The target is Methylated-DNA-[protein]-cysteine S-methyltransferase DNA binding domain-containing protein, from Gammaproteobacteria.

Target sequence: MDLSSLKPQAILTTVNSIPEGRLSSYGKIAAAAGLPQNARLVGQVLKHLPKDSQIPWHRVLNAQGNISFPKDSPSYQRQQAALMNEGHPKTLSKSHFLQNIWPS

Starting minibinder: MTKEEAISEILRKLDEVDLSNNAAVIHIIDELPEDEELKELVAENSGMSEEEFEELLDSWFNEQEDIDYEDAERRHEVNQGIVDMIKRALRQ

Folding the sequences together gives this model.
């Protein structure tokens, strides 16, 4: 995947705009990036980020407010830890997700 | 891993996955577009171009993202449709 092309860059710019302590979803990011039919592309772009990326991919959840990795995976634990470092509870409730969703 | 082994592994995962668990379903389905031979096989055996298959995956992803988080039955139904199509294509 070429992360320098127009659609990936619009997505990364949008994800980078999520404020610390806030959350978003693949669909919300796609819409905010001007690509409302490309929610799946958001996930693909974030999956291809280099390991040392400063893009706050950990703030992006599915529409249910859940981490989109299997619970037994290292990626799940990394995302959960990153969210906890920003003050989110270990277990995200639907009300917490809805209260903190960006864009609001 | 051979093409046949990759197909068998994906089929096993699709047979075992909890279809109300979007994260698990997405994780398995994302493996297909990254393997060009498998993507081509599924598209061809489903009677569509590779571009049409990518559009189908986009449409499915958008649909499952719009389902109410409490509606596990609807999630299962939507995910069942795409999973059954893929399984049929991989089994020929």
């Amino acid at each position: 995947m070429d992360l320098s092309s127009l659609k990936p860059q619009a997505i990364l710019t949008t994800v980078n705009s999520i404020p610390e302590g806030r959350l978003s979803s693949y669909g919300k990011i796609a819409a905010a990036a001007g690509l409302p039919q490309n929610a799946r592309l958001v996930g693909q772009v974030l999956k291809h980020l280099p390991k040392d990326s400063q893009i706050p991919w950990h703030r992006v959840l599915n529409a249910q407010g859940n981490i989109s990795f299997p619970k037994d995976s290292p990626s799940y634990q990394r995302q959960q830890a990153a969210l906890m470092n920003e003050g989110h509870p270990k277990t995200l409730s639907k009300s917490h997700f809805l209260q903190n969703i960006w864009p609001s | 891993m051979t093409k046949e082994e990759a197909i068998s592994e994906i089929l096993r995962k699709l047979d075992e996955v909890d279809l109300s668990n979007n994260a698990a379903v997405i994780h398995i389905i994302d493996e297909l577009p990254e393997d060009e031979e498998l993507k081509e096989l599924v598209a061809e055996n489903s009677g569509m171009s590779e571009e049409e298959f990518e559009e189908l995956l986009d449409s499915w992803f958008n649909e499952q993202e719009d389902i109410d988080y409490e509606d596990a039955e609807r999630r299962h139904e939507v995910n069942q449709g795409i999973v059954d199509m893929i399984k049929r294509a991989l089994r020929q």

All structures and effects described here come from comparing computed models of the complex, and none is measured.

## Variant 1: A23S

The bottom line on A23S is essentially unchanged predicted binding. In the binder's helix 2, Ala23 rests against target Ser68, whereas serine uses its hydroxyl to hydrogen-bond to target Asn62. One modest contact appears to replace another, and the starting sequence remains the working design.

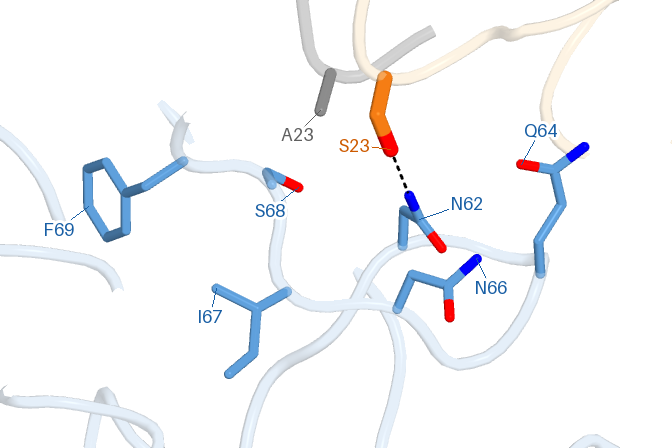
A23S near target Asn62 and Ser68, with the old side chain in gray, the new one in orange and target residues in blue. Each close-up shows one of several predicted models, with close polar atoms joined by dashes; some don't hold up in repeat predictions, and the text doesn't count them.

## Variant 2: E65V

Following E65V, predicted binding is sharply reduced. Glu65, in the binder's helix 4, lies against target Tyr26 and Ala63 and hydrogen-bonds to the Ala63 backbone. Valine's short, branched side chain cannot form such a bond, which may explain why the variant has no reliable placement on the target.

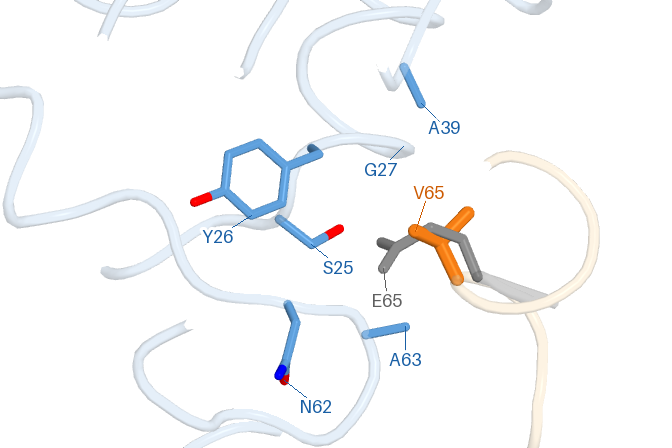
E65V beside target Tyr26, Asn62 and Ala63.

## Variant 3: E54S+F61G

What E54S+F61G does to predicted binding is weaken it greatly. In helix 4, binder Glu54 forms a salt bridge with target Arg40, while binder Phe61 packs against target Tyr26, Ala39 and Arg40. The variant loses both charge and ring, and glycine may also loosen the helix. No dependable complex emerges, and the two effects cannot be separated.

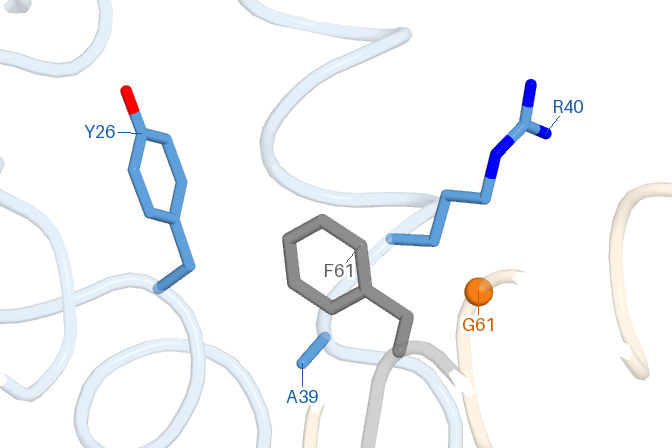
F61G with target Tyr26, Ala39 and Arg40.

## Variant 4: E65W+Y69M

With E65W+Y69M, the modelled complex seems far more loosely bound, and its geometry is uncertain. Tryptophan puts a bulky ring where binder Glu65 meets the target backbone. Methionine replaces the binder's loop residue Tyr69, which lies against target Gln64, Lys94 and Leu98. Losing the glutamate is a plausible cause, given E65V, but either substitution could contribute.

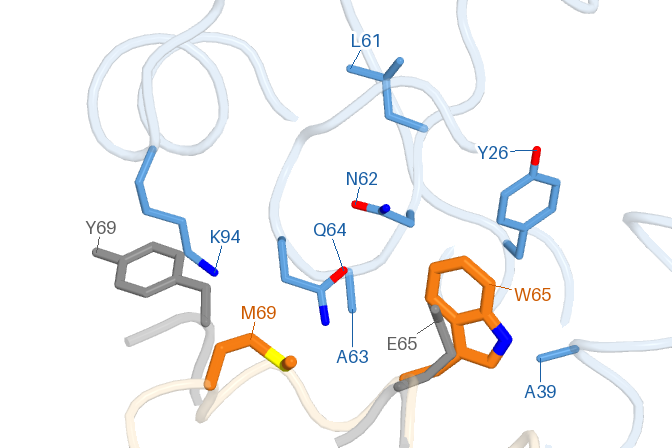
E65W+Y69M among target Tyr26, Ala63, Gln64 and Lys94.

## Variant 5: F61Y+E65L

For F61Y+E65L, the bottom line is much poorer predicted binding. Binder Phe61 and Glu65 sit a helical turn apart, and both touch target Tyr26. The variant adds a hydroxyl to the first and strips the carboxylate from the second. This may disrupt their shared patch, although no trustworthy bound arrangement is available to show how.

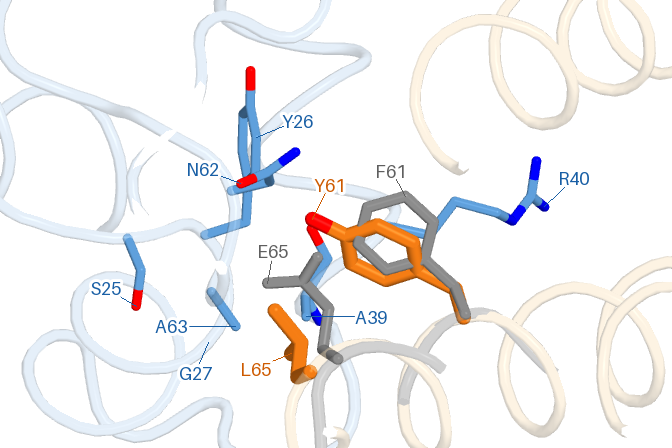
F61Y+E65L laid onto the earlier design's pose, near target Tyr26, Ala39, Arg40 and Ala63.

## Variant 6: E65R

Following E65R, computed binding falls steeply, and the binder finds no convincing position. Arginine is long and polar, but its side chain donates hydrogen bonds where glutamate accepts them. The backbone at target Ala63 probably needs an acceptor, so reach alone does not suffice.

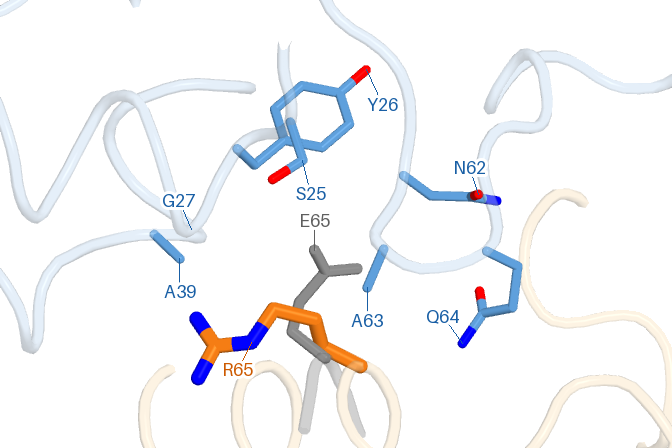
E65R near target Tyr26, Ala63 and Gln64.

## Variant 7: E54Y

What E54Y does to modelled binding is weaken it severely. An aromatic ring replaces the binder carboxylate paired with target Arg40, and the complex can no longer be modelled reliably. The ring may be hard to accommodate here, so the result does not establish that the salt bridge itself is needed.

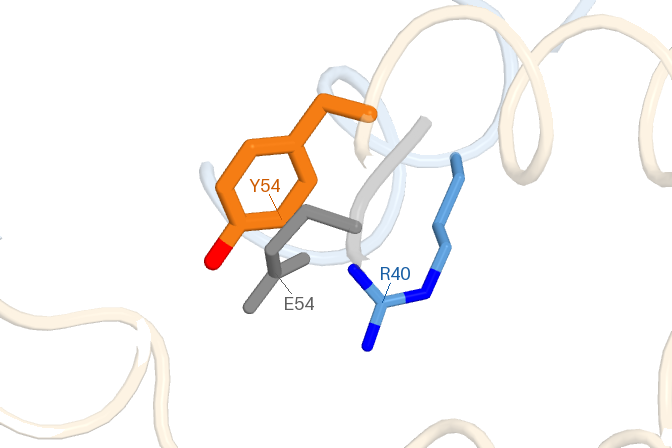
E54Y beside target Arg40.

## Variant 8: A24D

With A24D, the predicted complex seems more tightly bound. Ala24 in the binder's helix 2 has no consistent target contact, and aspartate only grazes target Pro70. Elsewhere, binder Ala23 gains packing against target Phe69, while binder Tyr69 loses target Leu98. The benefit may be indirect, through a small adjustment in how helix 2 sits. A24D enters the working design.

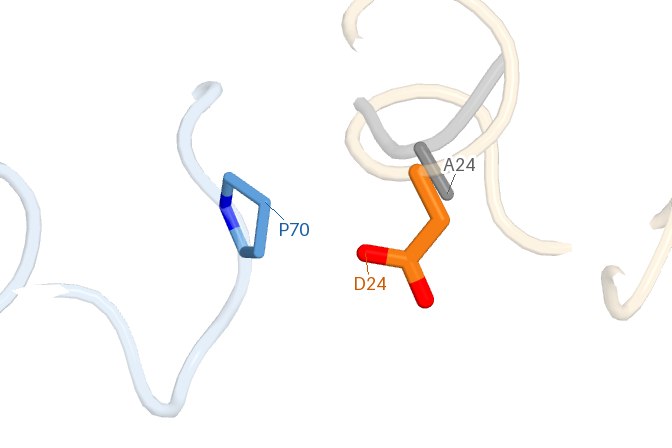
A24D next to target Pro70.

## Variant 9: D30Y

The bottom line on D30Y is far poorer predicted binding. Binder Asp30, in helix 2, only brushes target Lys47, yet tyrosine leaves the binder without a credible docking position. So light a contact does not explain the loss, though a small acid plausibly suits the lysine's surroundings better than a large ring.

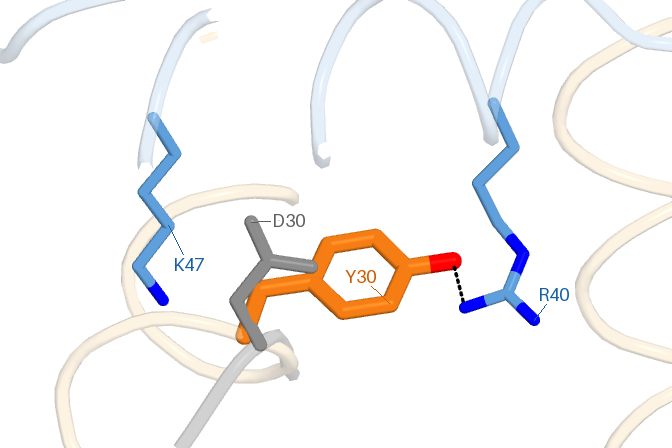
D30Y with target Arg40 and Lys47.

## Variant 10: Y69E

Following Y69E, expected binding is about the same. Glutamate in this binder loop keeps tyrosine's contact with target Gln64 but not with target Lys94, and binder Arg75 parts from target Gln64. In possible compensation, binder Asp30 gains a backbone hydrogen bond to target Lys47, and binder Glu31 meets target Phe69. The working design stays as it is.

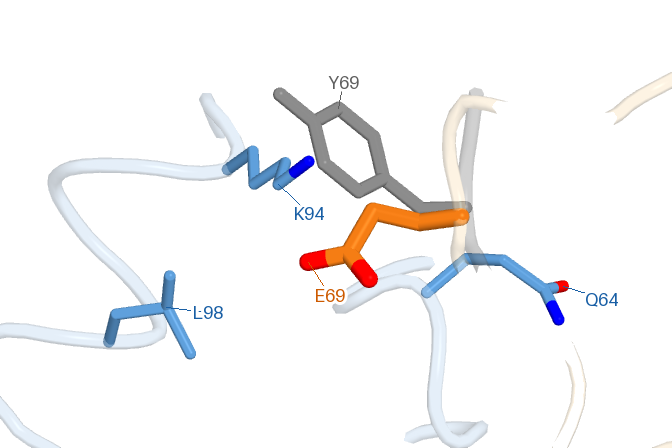
Y69E near target Gln64, Lys94 and Leu98.

## Variant 11: D30Y+F61Y

What D30Y+F61Y does to computed binding is weaken it drastically. The binder acquires one tyrosine at the site facing target Lys47 and another at the site facing target Tyr26, Ala39 and Arg40, and its placement becomes uncertain. D30Y alone is similarly damaging, so the pair reveals little about F61Y.

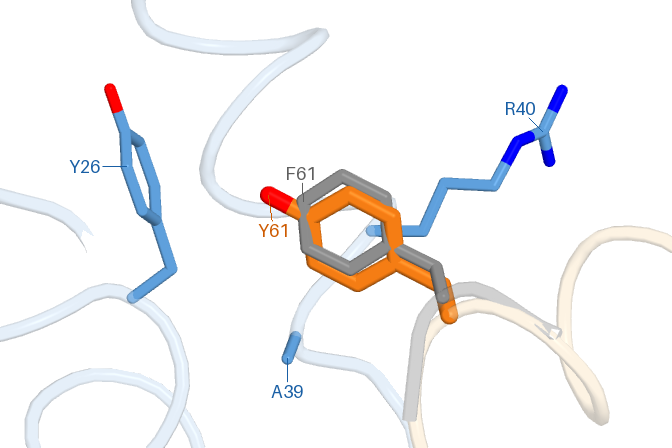
The F61Y substitution of this pair, with target Tyr26, Ala39 and Arg40.

## Variant 12: F61Y

With F61Y alone, the modelled complex seems more loosely bound. The binder's ring still lies on target Ala39 and Arg40 but loses target Tyr26. Binder Glu65 also trades target Tyr26 for Ala39, and binder Ala23 loses target Phe69. The added hydroxyl probably fits poorly in a patch suited to a plain nonpolar ring, and phenylalanine stays.

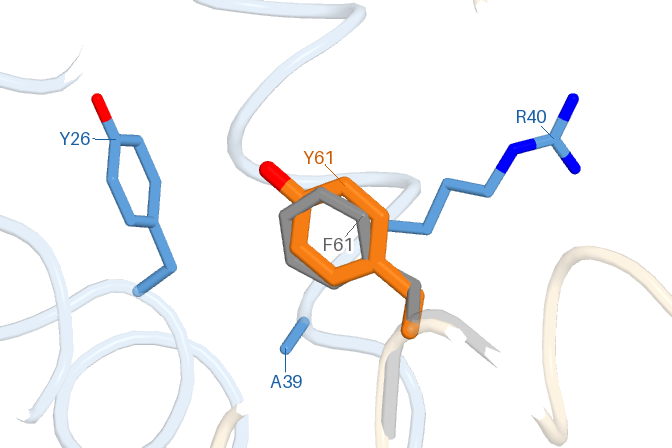
F61Y on its own, beside target Tyr26, Ala39 and Arg40.

## Variant 13: K39V+F61Y

The net result of K39V+F61Y is much poorer predicted binding, with no well-defined complex. The loss exceeds that from F61Y alone, although binder Lys39, in helix 3, makes no lasting target contact. Contacts do not explain the difference; valine's low helix propensity may unsettle the binder itself.

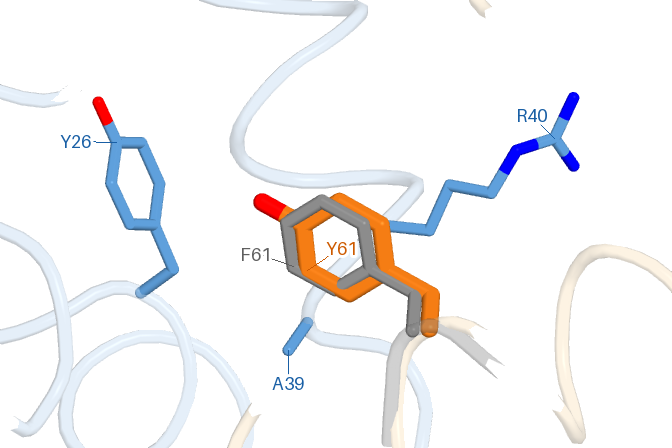
F61Y in the double variant, near target Tyr26, Ala39 and Arg40.

## Variant 14: N22E+D24Q

Following N22E+D24Q, predicted binding is reduced. In helix 2, binder Asn22 skims target Gln64, whereas glutamate hydrogen-bonds to target Asn62. Glutamine at binder position 24 gives up aspartate's charge and its light touch on target Pro70. Losing the aspartate may outweigh the new bond, but neither substitution is tested alone, and neither is kept.

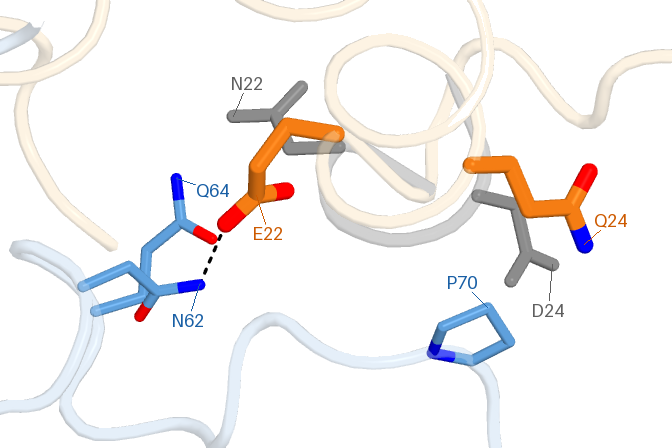
N22E+D24Q with target Asn62, Gln64 and Pro70.

## Variant 15: E54N+Y69E

What E54N+Y69E does to predicted binding is strengthen it. The salt bridge from binder position 54 to target Arg40 dwindles to a glancing contact, and binder position 69 keeps target Gln64 but loses Lys94. The binder shifts, so that its Glu65 meets target Asn62, and its Glu65 and Ile67 form backbone hydrogen bonds to target Gln64. In exchange, binder Asn62 loses its bond to the backbone of target Gln37, binder Glu65 leaves target Tyr26, and binder Arg75 leaves target Gln64.

Because Y69E alone is neutral on the same working design, E54N appears to make the difference, at least alongside it. Releasing the salt bridge may let the binder settle against the target loop. Both substitutions are carried forward.

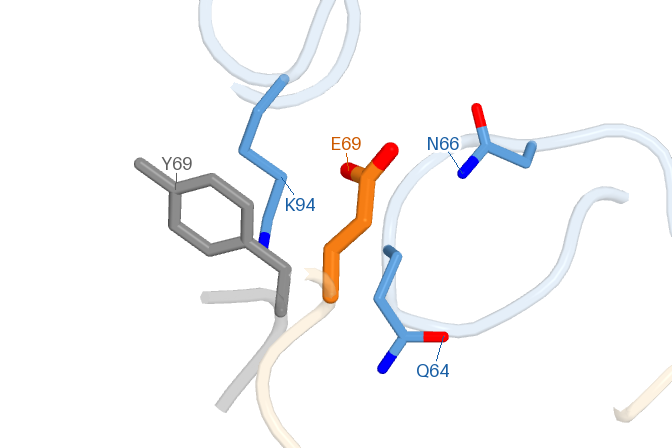
Y69E beside target Gln64, Asn66 and Lys94.

## Variant 16: P33S

With P33S, the computed complex seems more tightly bound. At this site in the binder's helix 2, proline and serine alike make only marginal contact with target Arg40 and Gln44, so contacts offer no explanation. Removing proline's rigid ring may relax the local backbone. P33S joins the working design.

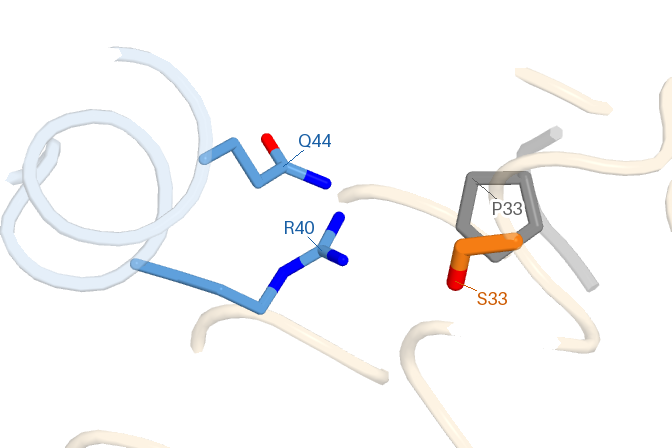
P33S near target Arg40 and Gln44.

## Variant 17: D30Y

The bottom line on D30Y in this newer background is again far poorer predicted binding. Binder Asp30 now forms a salt bridge with target Lys47, which tyrosine cannot preserve, and no reliable complex results. Since the substitution is damaging with or without that bridge, the ring's bulk may matter as much as the lost charge.

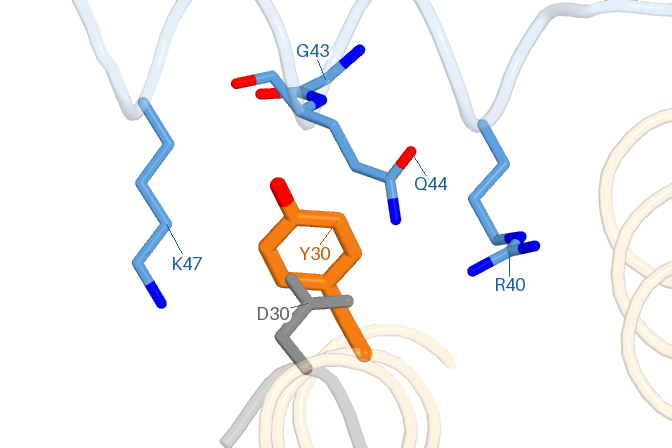
D30Y among target Arg40, Gly43, Gln44 and Lys47.

## Variant 18: E34D+D68P

Following E34D+D68P, predicted binding is enhanced. Binder Glu34 lies against target His48 in the working design, while the shorter aspartate forms a salt bridge with target Lys47. Neighboring binder Ser33 gains a hydrogen bond to target Arg40. Binder position 68 hardly touches target Gln64 before or after, though proline may stiffen its loop. Neither substitution can be credited alone, and both are kept.

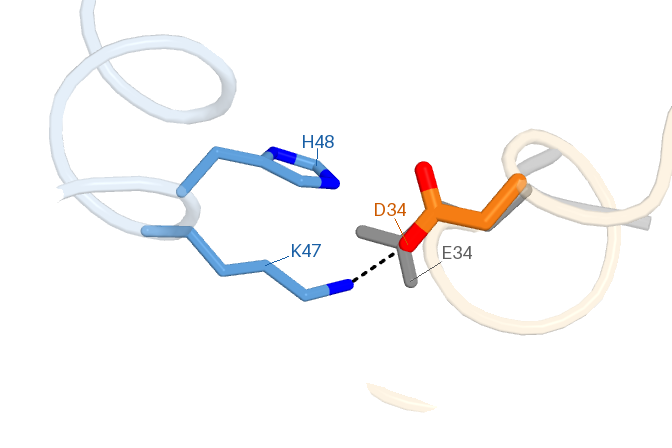
E34D with target Lys47 and His48.

## What the target asks of a binder

The best design overall carries A24D+P33S+E34D+E54N+D68P+Y69E. It is predicted to bind far better than the starting minibinder, with a confidently modelled interface.

Final sequence: MTKEEAISEILRKLDEVDLSNNADVIHIIDELSDDEELKELVAENSGMSEEEFNELLDSWFNEQEDIPEEDAERRHEVNQGIVDMIKRALRQ

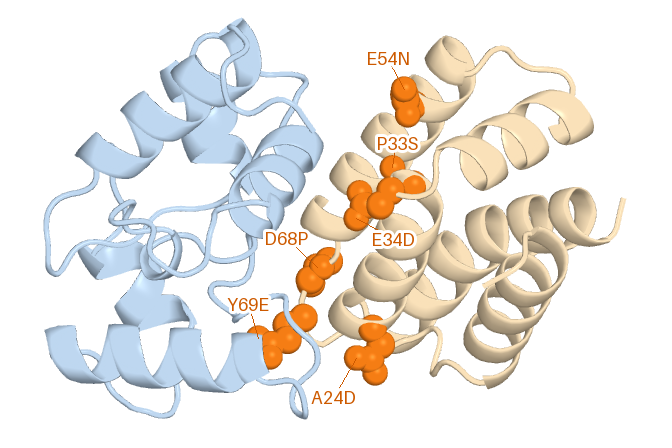
The whole final complex, with the target in pale blue, the binder in pale orange and side chains that differ from the start as orange spheres.

On the binder's helix 4, the predictions favor phenylalanine at 61 against target Tyr26, Ala39 and Arg40, and glutamate at 65 to bond with the backbone of target Ala63. Target Arg40 also receives nonpolar packing from binder Leu57, a salt bridge from binder Asp58 and a hydrogen bond from binder Ser33. Neutral asparagine suits binder position 54, at least together with Glu69.

On helix 2, they favor a small residue at 23 against target Ser68 and Phe69, histidine at 27 on target Pro70, and aspartates at 24, 30 and 34, the last paired with target Lys47. In the binder's loop, the Ile67 backbone bonds to target Gln64, and Glu69 to target Asn66.

The predictions disfavor tyrosine at binder positions 30, 54 and 61, and every tested variant that removes the binder's Glu65.